A nanobody against a putative pre-16S rRNA nuclease

The binder covers a surface of the putative pre-16S rRNA nuclease from Chthonomonas where a strand bearing exposed aromatic rings runs beside helices with mixed hydrophobic and polar faces. All structures and binding effects described here are computed, not measured.

Target: MKILGLDVGEKTIGVAISDEEERWAFPVQTIVRQEGWRRDMAAIRALVASEKIGRIVVGLPLTLEGQKGVQAQKVEAFLQILRRNVRIPIEVLDERFTTLEAERVLRSLESDFRRRKEVVDANAACLILQTYLDRRQHK

Starting nanobody: EVQLVESGGGLVQTGDSLRLSCAASGSISDSFGSAWFRQAPGKQRELVARVGLDGRTYYADFAKVRFTISRDTAKQTVYLQMSSLRPEDTAVYYCAVNGFFGQYWGQGTQVTVSS

Here is the predicted structure of the unmutated complex.
């Protein structure tokens, strides 16, 4: 089965999917969020069914100090709704070290902050999912 | 933006070795992982091997002993060393790079292993 990675933002949800062996993350799409939650959940349920997803991973954007800021609180609210709308396991990935590593690499490349924003969607979900897959292989 | 070009494929006999190369036109250091995939006729594309940001590698079961993935960031190149090739290794082999700004794929290189 495959694993679904989600990067939950205010306006969009980035989507990534693993391979069947759960080793490589593919960016798939960006869901443009709708008013309310019902259409967003329908889109996610459709992906779970069509791609035969067995697990969902959601990034949780904690502060460097490990606190839940405004974005993390919004993701937690989304998670409460998501848990009621799917019947497969949902895992949460702490994005602190993933975010720091990504920013380190981007800064060394004379990072373009505008370009970072423009690729926040499916590529961010891909980074979240790949980090999760790598950690499962840890050791 | 980043273009990947595979090379090194061809027609070989059972037991032969091949080294596949994947040259990037941009910086591979912009990535959090590189991989080789293959697709045999009528089959789904499958992961052969990957190397992550931390340098750790993963190999599919069929590749664990016979294949080695490596990355040369100075040359912007990813390699797949294949040894003890078998007819079931016949496929188009694709290079993939997970970049922070996009996932990139090569066009593929054909490997054909005759009996």
């Amino acid at each position: 089965m495959k694993i679904l990675g989600l990067d939950v933002g205010e306006k969009t949800i980035g989507v990534a999917i693993s391979d069947e062996e759960e080793r490589w993350a593919f960016p798939v799409q960006t869901i443009v969020r709708q008013e309310g939650w019902r259409r967003d959940m329908a889109a996610i349920r459709a992906l779970v069914a069509s791609e035969k997803i067995g697990r969902i991973v959601v990034g949780l954007p904690l502060t460097l100090e490990g606190q839940k800021g405004v974005q993390a609180q919004k993701v937690e609210a989304f998670l409460q709704i998501l848990r009621r709308n799917v019947r497969i396991p949902i895992e949460v990935l702490d994005e602190r070290f993933t975010t720091l590593e990504a920013e380190r690499v981007l800064r060394s490349l004379e990072s373009d902050f505008r370009r970072r924003k423009e690729v926040v969607d499916a590529n961010a979900a891909c980074l979240i999912l790949q980090t999760y897959l790598d950690r499962r292989q840890h050791k | 933006e980043v273009q990947l070009v595979e090379s090194g494929g061809g027609l070989v006999q059972t037991g032969d070795s091949l080294r596949l190369s994947c040259a990037a036109s941009g910086s591979i250091s912009d990535s959090f992982g590189s991989a080789w995939f293959r697709q045999a006729p009528g089959k789904q594309r499958e992961l052969v091997a990957r190397v992550g940001l931390d340098g750790r590698t993963y190999y599919a079961d069929f590749a664990k002993v016979r294949f080695t993935i490596s990355r040369d960031t100075a040359k912007q190149t990813v390699y797949l060393q294949m040894s003890s090739l078998r007819p079931e290794d016949t496929a188009v082999y694709y290079c993939a790079v997970n970049g922070f700004f996009g996932q990139y794929w090569g066009q593929g290189t054909q490997v054909t292993v005759s009996s």

Numbering is sequential along each chain, not by an antibody scheme. Binder residues are cited by position, while names such as W24 belong to the target. Each mutant is made from and compared with the reference, the best design so far.

The first mutant changes A to G at position 35, against W24; F to V at 100, against V105 and L127; and G to F at 102, near N123. With these edits, the binder may well bind just as before. Valine finds L109 and bonds to N123 through its backbone, perhaps offsetting the lost ring.

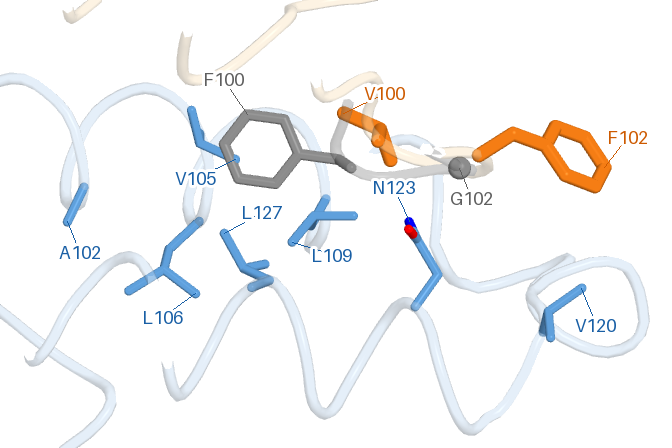
Positions 100 (F to V) and 102 (G to F) near target V105, L109 and N123, with old side chains gray, new ones orange and the target blue. Here and below, any dashes link polar atoms that lie close in one sampled model; the discussion ignores those that don't recur across predictions.

Next come G to K at position 33, in CDR1 near W24, and R to K at 56, a CDR2 hydrogen-bond partner of H138. Introducing them sharply decreases predicted affinity. No reliable pose emerges; lysine may not fit where glycine sat.

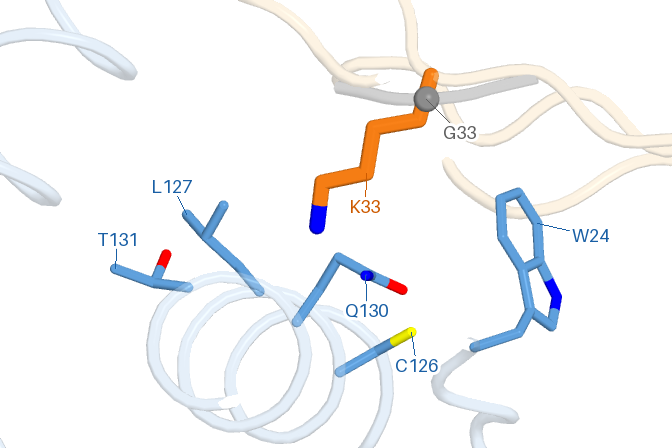
G to K at 33, overlaid on the reference pose near W24 and Q130.

At position 50, arginine lies against W24, forms a salt bridge with D134, and hydrogen-bonds to Q137 and the R23 backbone. R to W here accompanies A to S at 96, near W24. This variant is predicted to bind far less tightly. Its pose is uncertain, plausibly because tryptophan adds bulk and cannot supply the charge.

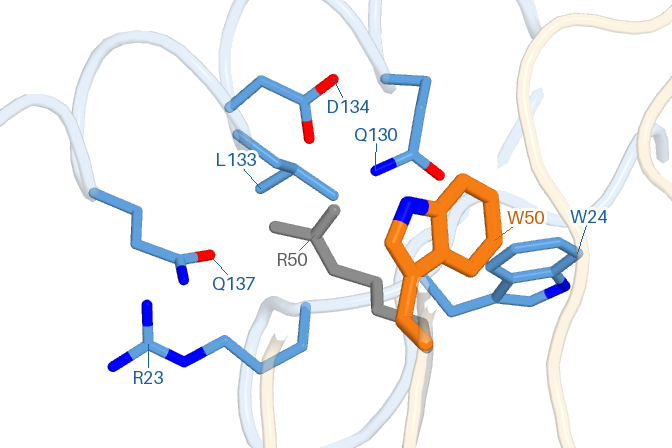
R to W at 50, overlaid on the reference pose near W24 and D134.

R to K at position 56 returns with Y to F at 58, which bonds to E21 and contacts R23. The pair leaves the modelled interaction about the same. Lysine rests against H138 and phenylalanine against R23 and Q137, so both hydrogen bonds seem dispensable. The earlier loss therefore points toward position 33.

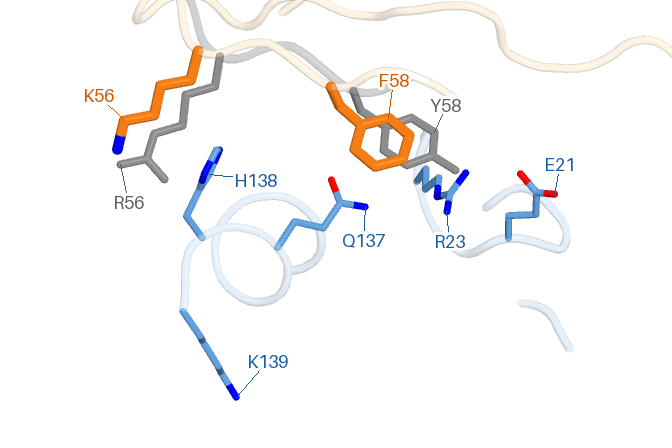
R to K at 56 and Y to F at 58, near E21, R23 and H138.

Another mutant changes L to I at position 53, against E101, and F to I at 101, against L106, R116 and V119. Predicted binding holds steady. Position 53 adds T99, while position 101 keeps V119 and its backbone bond to N123, which needs no ring.

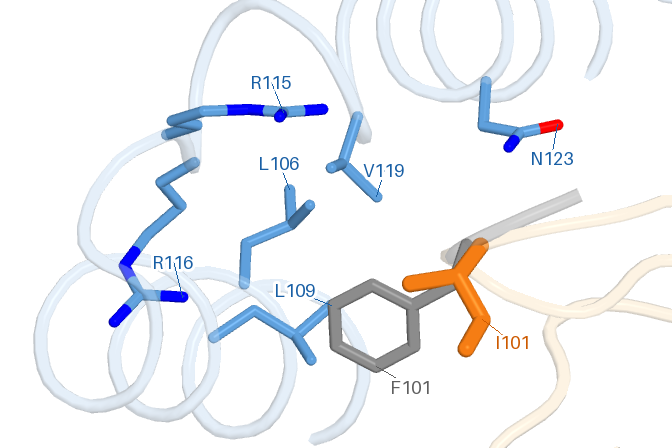
F to I at 101, near V119 and N123.

In CDR3, positions 98 and 103 both bond to the A25 backbone, the former touching W24 and the latter F26 and P27. N to P at 98 and Q to L at 103 join R to H at 56, by H138. Computed affinity falls steeply. No dependable pose remains, perhaps because neither proline nor leucine can make those side-chain hydrogen bonds.

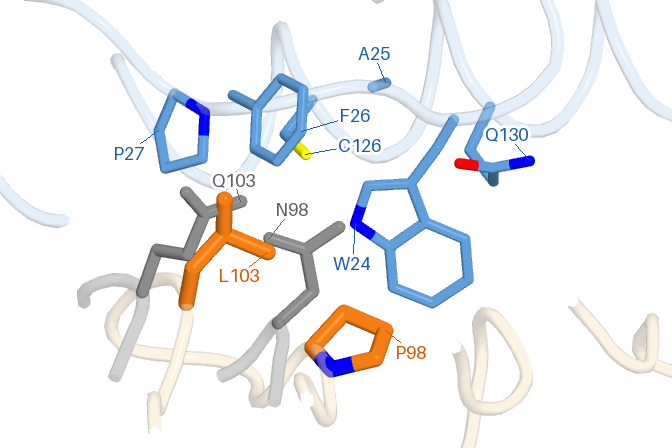
N to P at 98 and Q to L at 103, beside W24, A25 and F26.

The CDR1 ring at position 32 covers C126, L127 and Q130. F to N here is combined with Y to F at 58, by E21 and R23, and A to G at 96, near W24. The mutant is predicted to bind less tightly. Asparagine retains only L127 and position 58 only R23. Since phenylalanine at 58 was tolerated before, lost packing at 32 is a plausible cause.

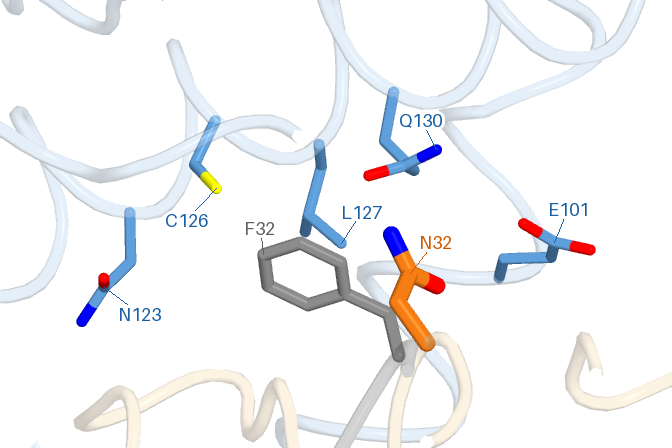
F to N at 32, near C126, L127 and Q130.

F to E at position 32 replaces the same ring, alongside F to I at 100, against V105 and L127. The modelled interaction is about as strong as before. Glutamate touches L127 and bonds to T99, while isoleucine meets E103 and L106 and makes backbone bonds to R107 and N123. This rearrangement may compensate for the missing rings.

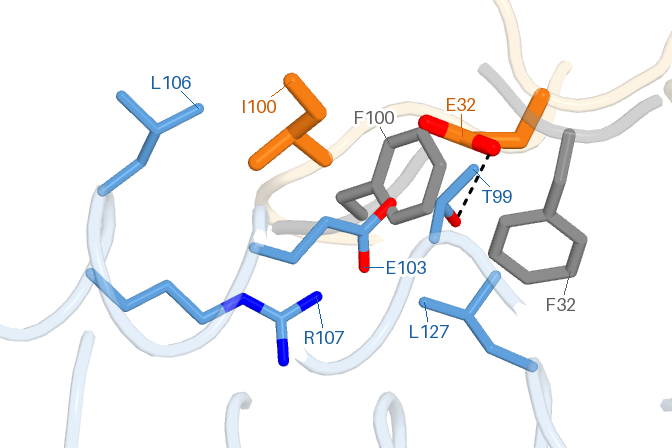
F to E at 32 and F to I at 100 near T99, L106 and L127, with the old binder overlaid on the new pose.

S to I at position 34, barely reaching W24, is paired with T to A at 57, whose backbone bonds to Q137. With these edits, the binder is expected to bind more avidly, and it becomes the reference. Position 57 loses steady contact, and a backbone bond to N123 passes from position 101 to 99. These contacts do not explain the gain.

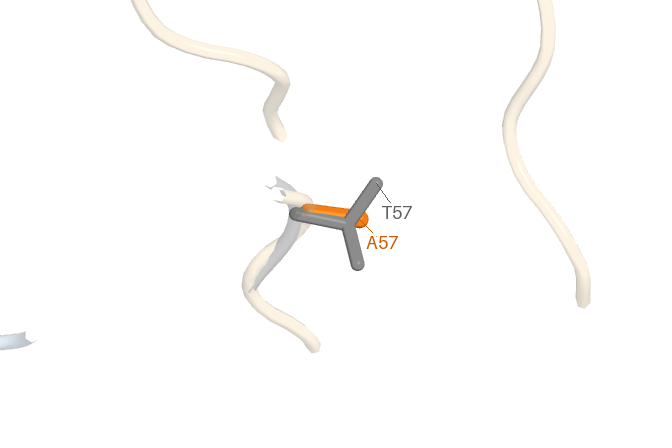
T to A at 57, with the old binder overlaid on the new pose and no target residue close enough to draw.

Then come D to G at position 30, now grazing S108, and R to S at 56, against H138. Introducing them leaves predicted affinity essentially unchanged. Both replacements barely reach the target, suggesting that these sites contribute little.

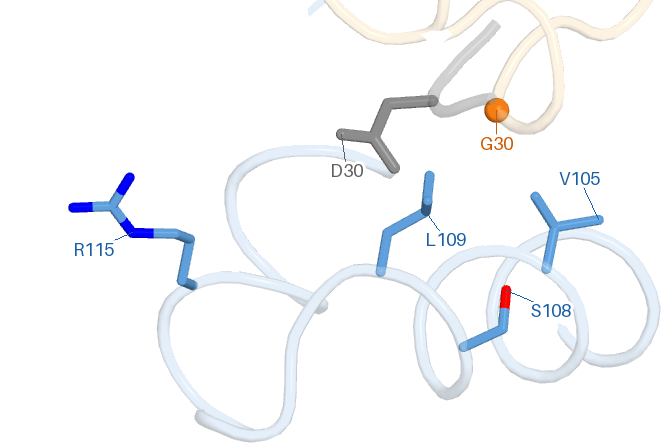
D to G at 30, near V105, S108 and L109.

Three CDR3 edits follow: G to S at position 99, backbone-bonded to N123; F to V at 100, against V105, V119 and L127; and F to Y at 101, against R115 and V119. This variant binds more tightly in the model and becomes the reference. Serine only grazes N123, valine takes over that backbone bond and contacts L109, and tyrosine bonds to R116. The loop may fit better, though no single edit can be credited.

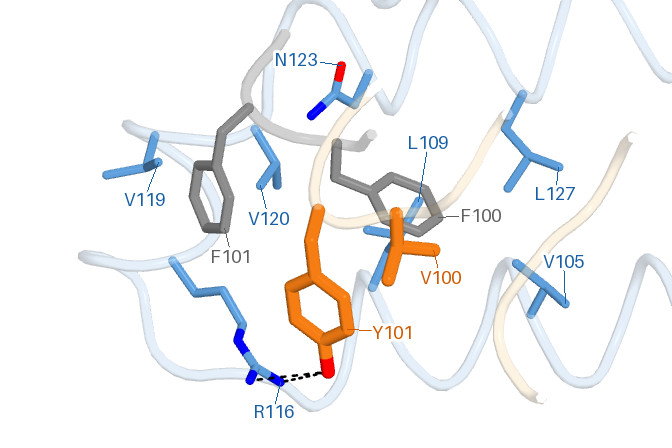
F to V at 100 and F to Y at 101, near L109, R116 and N123.

I to L at position 34, near W24, accompanies R to K at 50, which engages R23, W24 and D134. The pair strengthens the predicted interaction and is carried forward. Lysine preserves those contacts and adds a bond to Q137, while position 98 regains one to Q130. A compact positive group may suit this polar site.

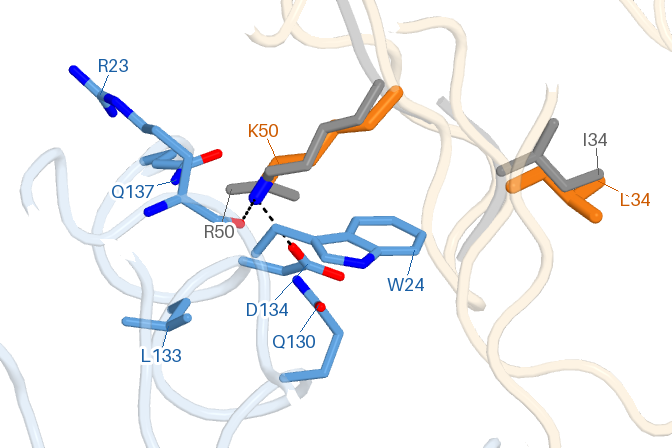
I to L at 34 and R to K at 50, near W24, D134 and Q137.

R to S at position 56, against H138, now comes with A to I at 57, which has no steady contact. The binder may well bind just as before. Serine bonds to Q137, perhaps balancing the loss of packing there by position 58.

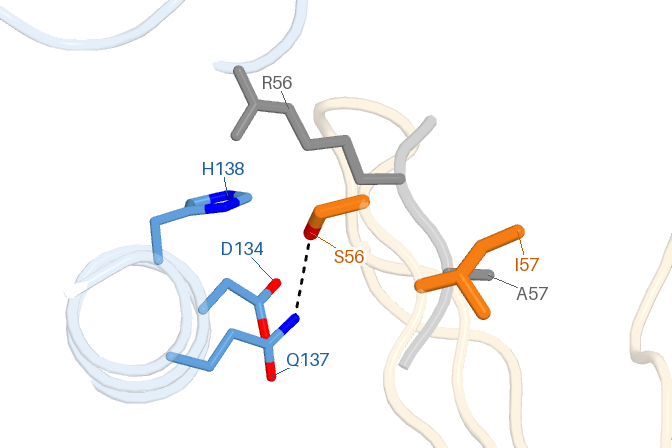
R to S at 56 and A to I at 57, near Q137 and H138.

F to L at position 32, over C126, L127 and Q130, joins V to S at 97, near W24. Introducing these edits decreases predicted affinity. Leucine keeps L127 but trades C126 and Q130 for A102 and V105, possibly a poorer fit. Serine could also be responsible, although it barely meets the target.

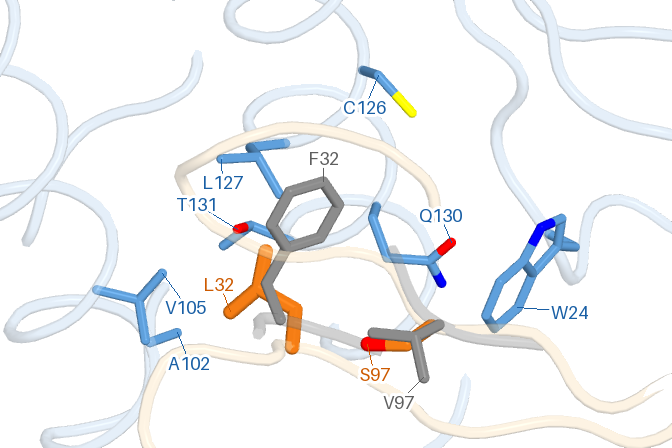
F to L at 32 and V to S at 97, near W24, V105 and L127.

K to R at position 50, in the D134 site, is paired with L to S at 53, against E101 and A102. This mutant is predicted to bind less tightly. Arginine keeps the salt bridge but loses Q137, and serine scarcely reaches E101; either could matter.

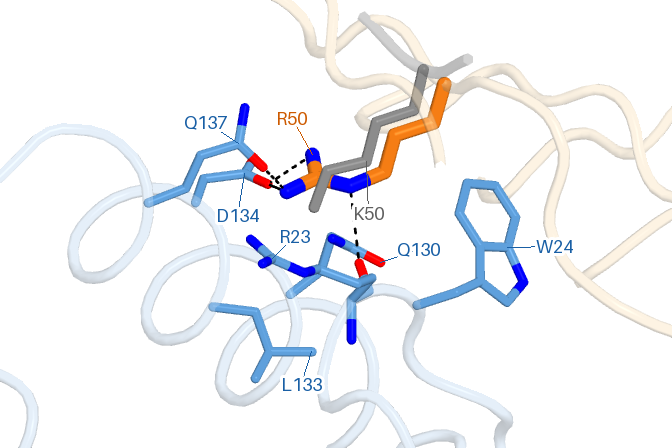
K to R at 50, near W24, D134 and Q137.

D to S at position 30, grazing V105, comes with S to I at 31 and A to I at 57, both without steady contacts. Together they leave the computed interaction much the same. Serine bonds to S108, but neither isoleucine finds a partner, so the added hydrophobic surface apparently goes unused.

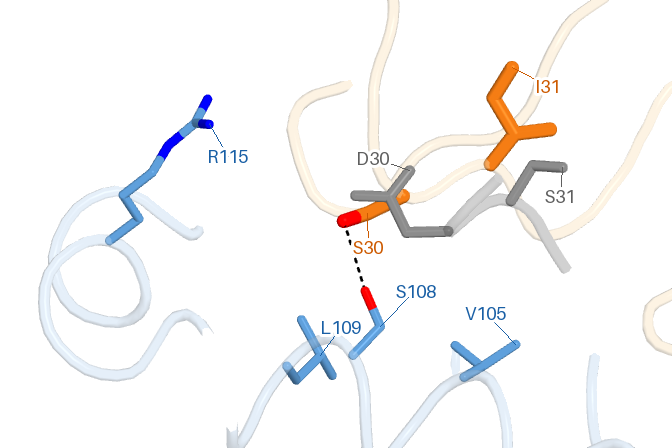
D to S at 30 and S to I at 31, near V105 and S108.

L to S at position 53, against E101 and A102, returns with R to S at 56, against H138. With both, the binder is expected to bind about as avidly. The serines only brush the target. This tolerance suggests that the earlier loss with serine at 53 owed more to arginine at 50.

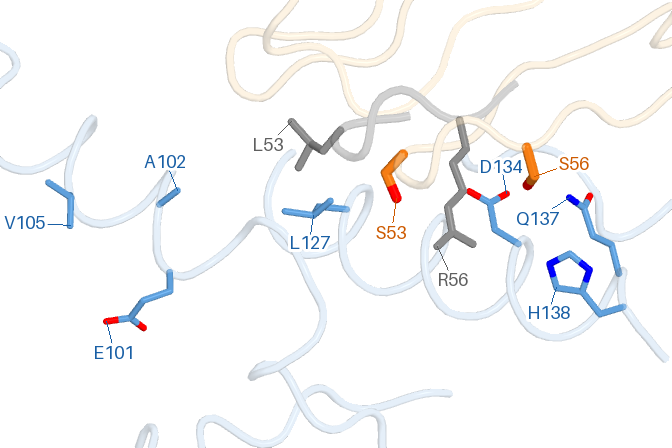
L to S at 53 and R to S at 56, near E101, A102 and H138.

F to L at position 32, over C126, L127 and Q130, is combined with K to Y at 50, the partner of D134. Introducing them greatly decreases predicted affinity. Leucine holds only L127, and position 100 loses its bond to N123. Tyrosine contacts R23 and W24 and hydrogen-bonds to D134 but, like tryptophan, lacks the charge for a salt bridge, a likely contributor to the loss.

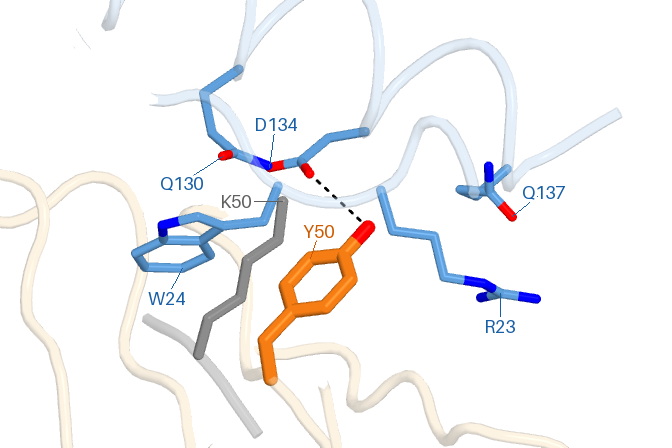
K to Y at 50, near R23, W24 and D134.

The best design is the reference carrying L at position 34, K at 50, A at 57, S at 99, V at 100 and Y at 101. It has a confidently modelled interface and is predicted to bind far better than the start.

Final nanobody: EVQLVESGGGLVQTGDSLRLSCAASGSISDSFGLAWFRQAPGKQRELVAKVGLDGRAYYADFAKVRFTISRDTAKQTVYLQMSSLRPEDTAVYYCAVNSVYGQYWGQGTQVTVSS

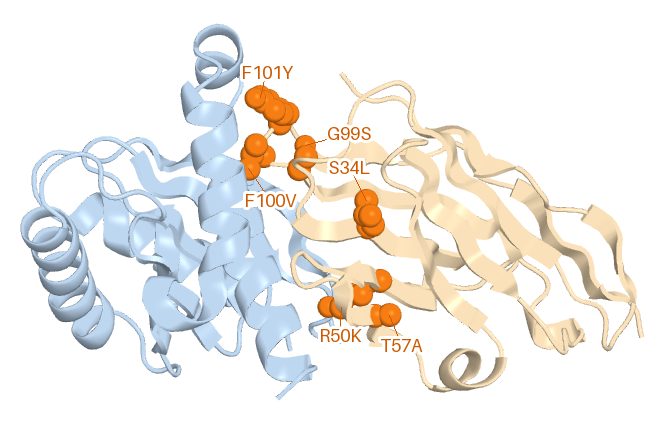
The final complex, with the target pale blue, the binder pale orange and side chains that differ from the start as orange spheres.

The predictions favor a positive side chain at position 50, preferably lysine, lying against W24 and pairing with D134. They favor phenylalanine at 32 over C126, L127 and Q130, although glutamate is tolerated alongside isoleucine at 100. Asparagine at 98 and glutamine at 103 hold the A25 backbone, while positions 35, 37 and 105 pack against W24 or F26. The favored CDR3 tip is serine, valine and tyrosine at 99 to 101, with valine against L109 and the backbone bonded to N123. Positions 30, 53 and 56 accept small residues. The changes to avoid, each seen only in combination, are aromatics at 50, lysine at 33, leucine or asparagine at 32, and nonpolar replacements at 98 and 103.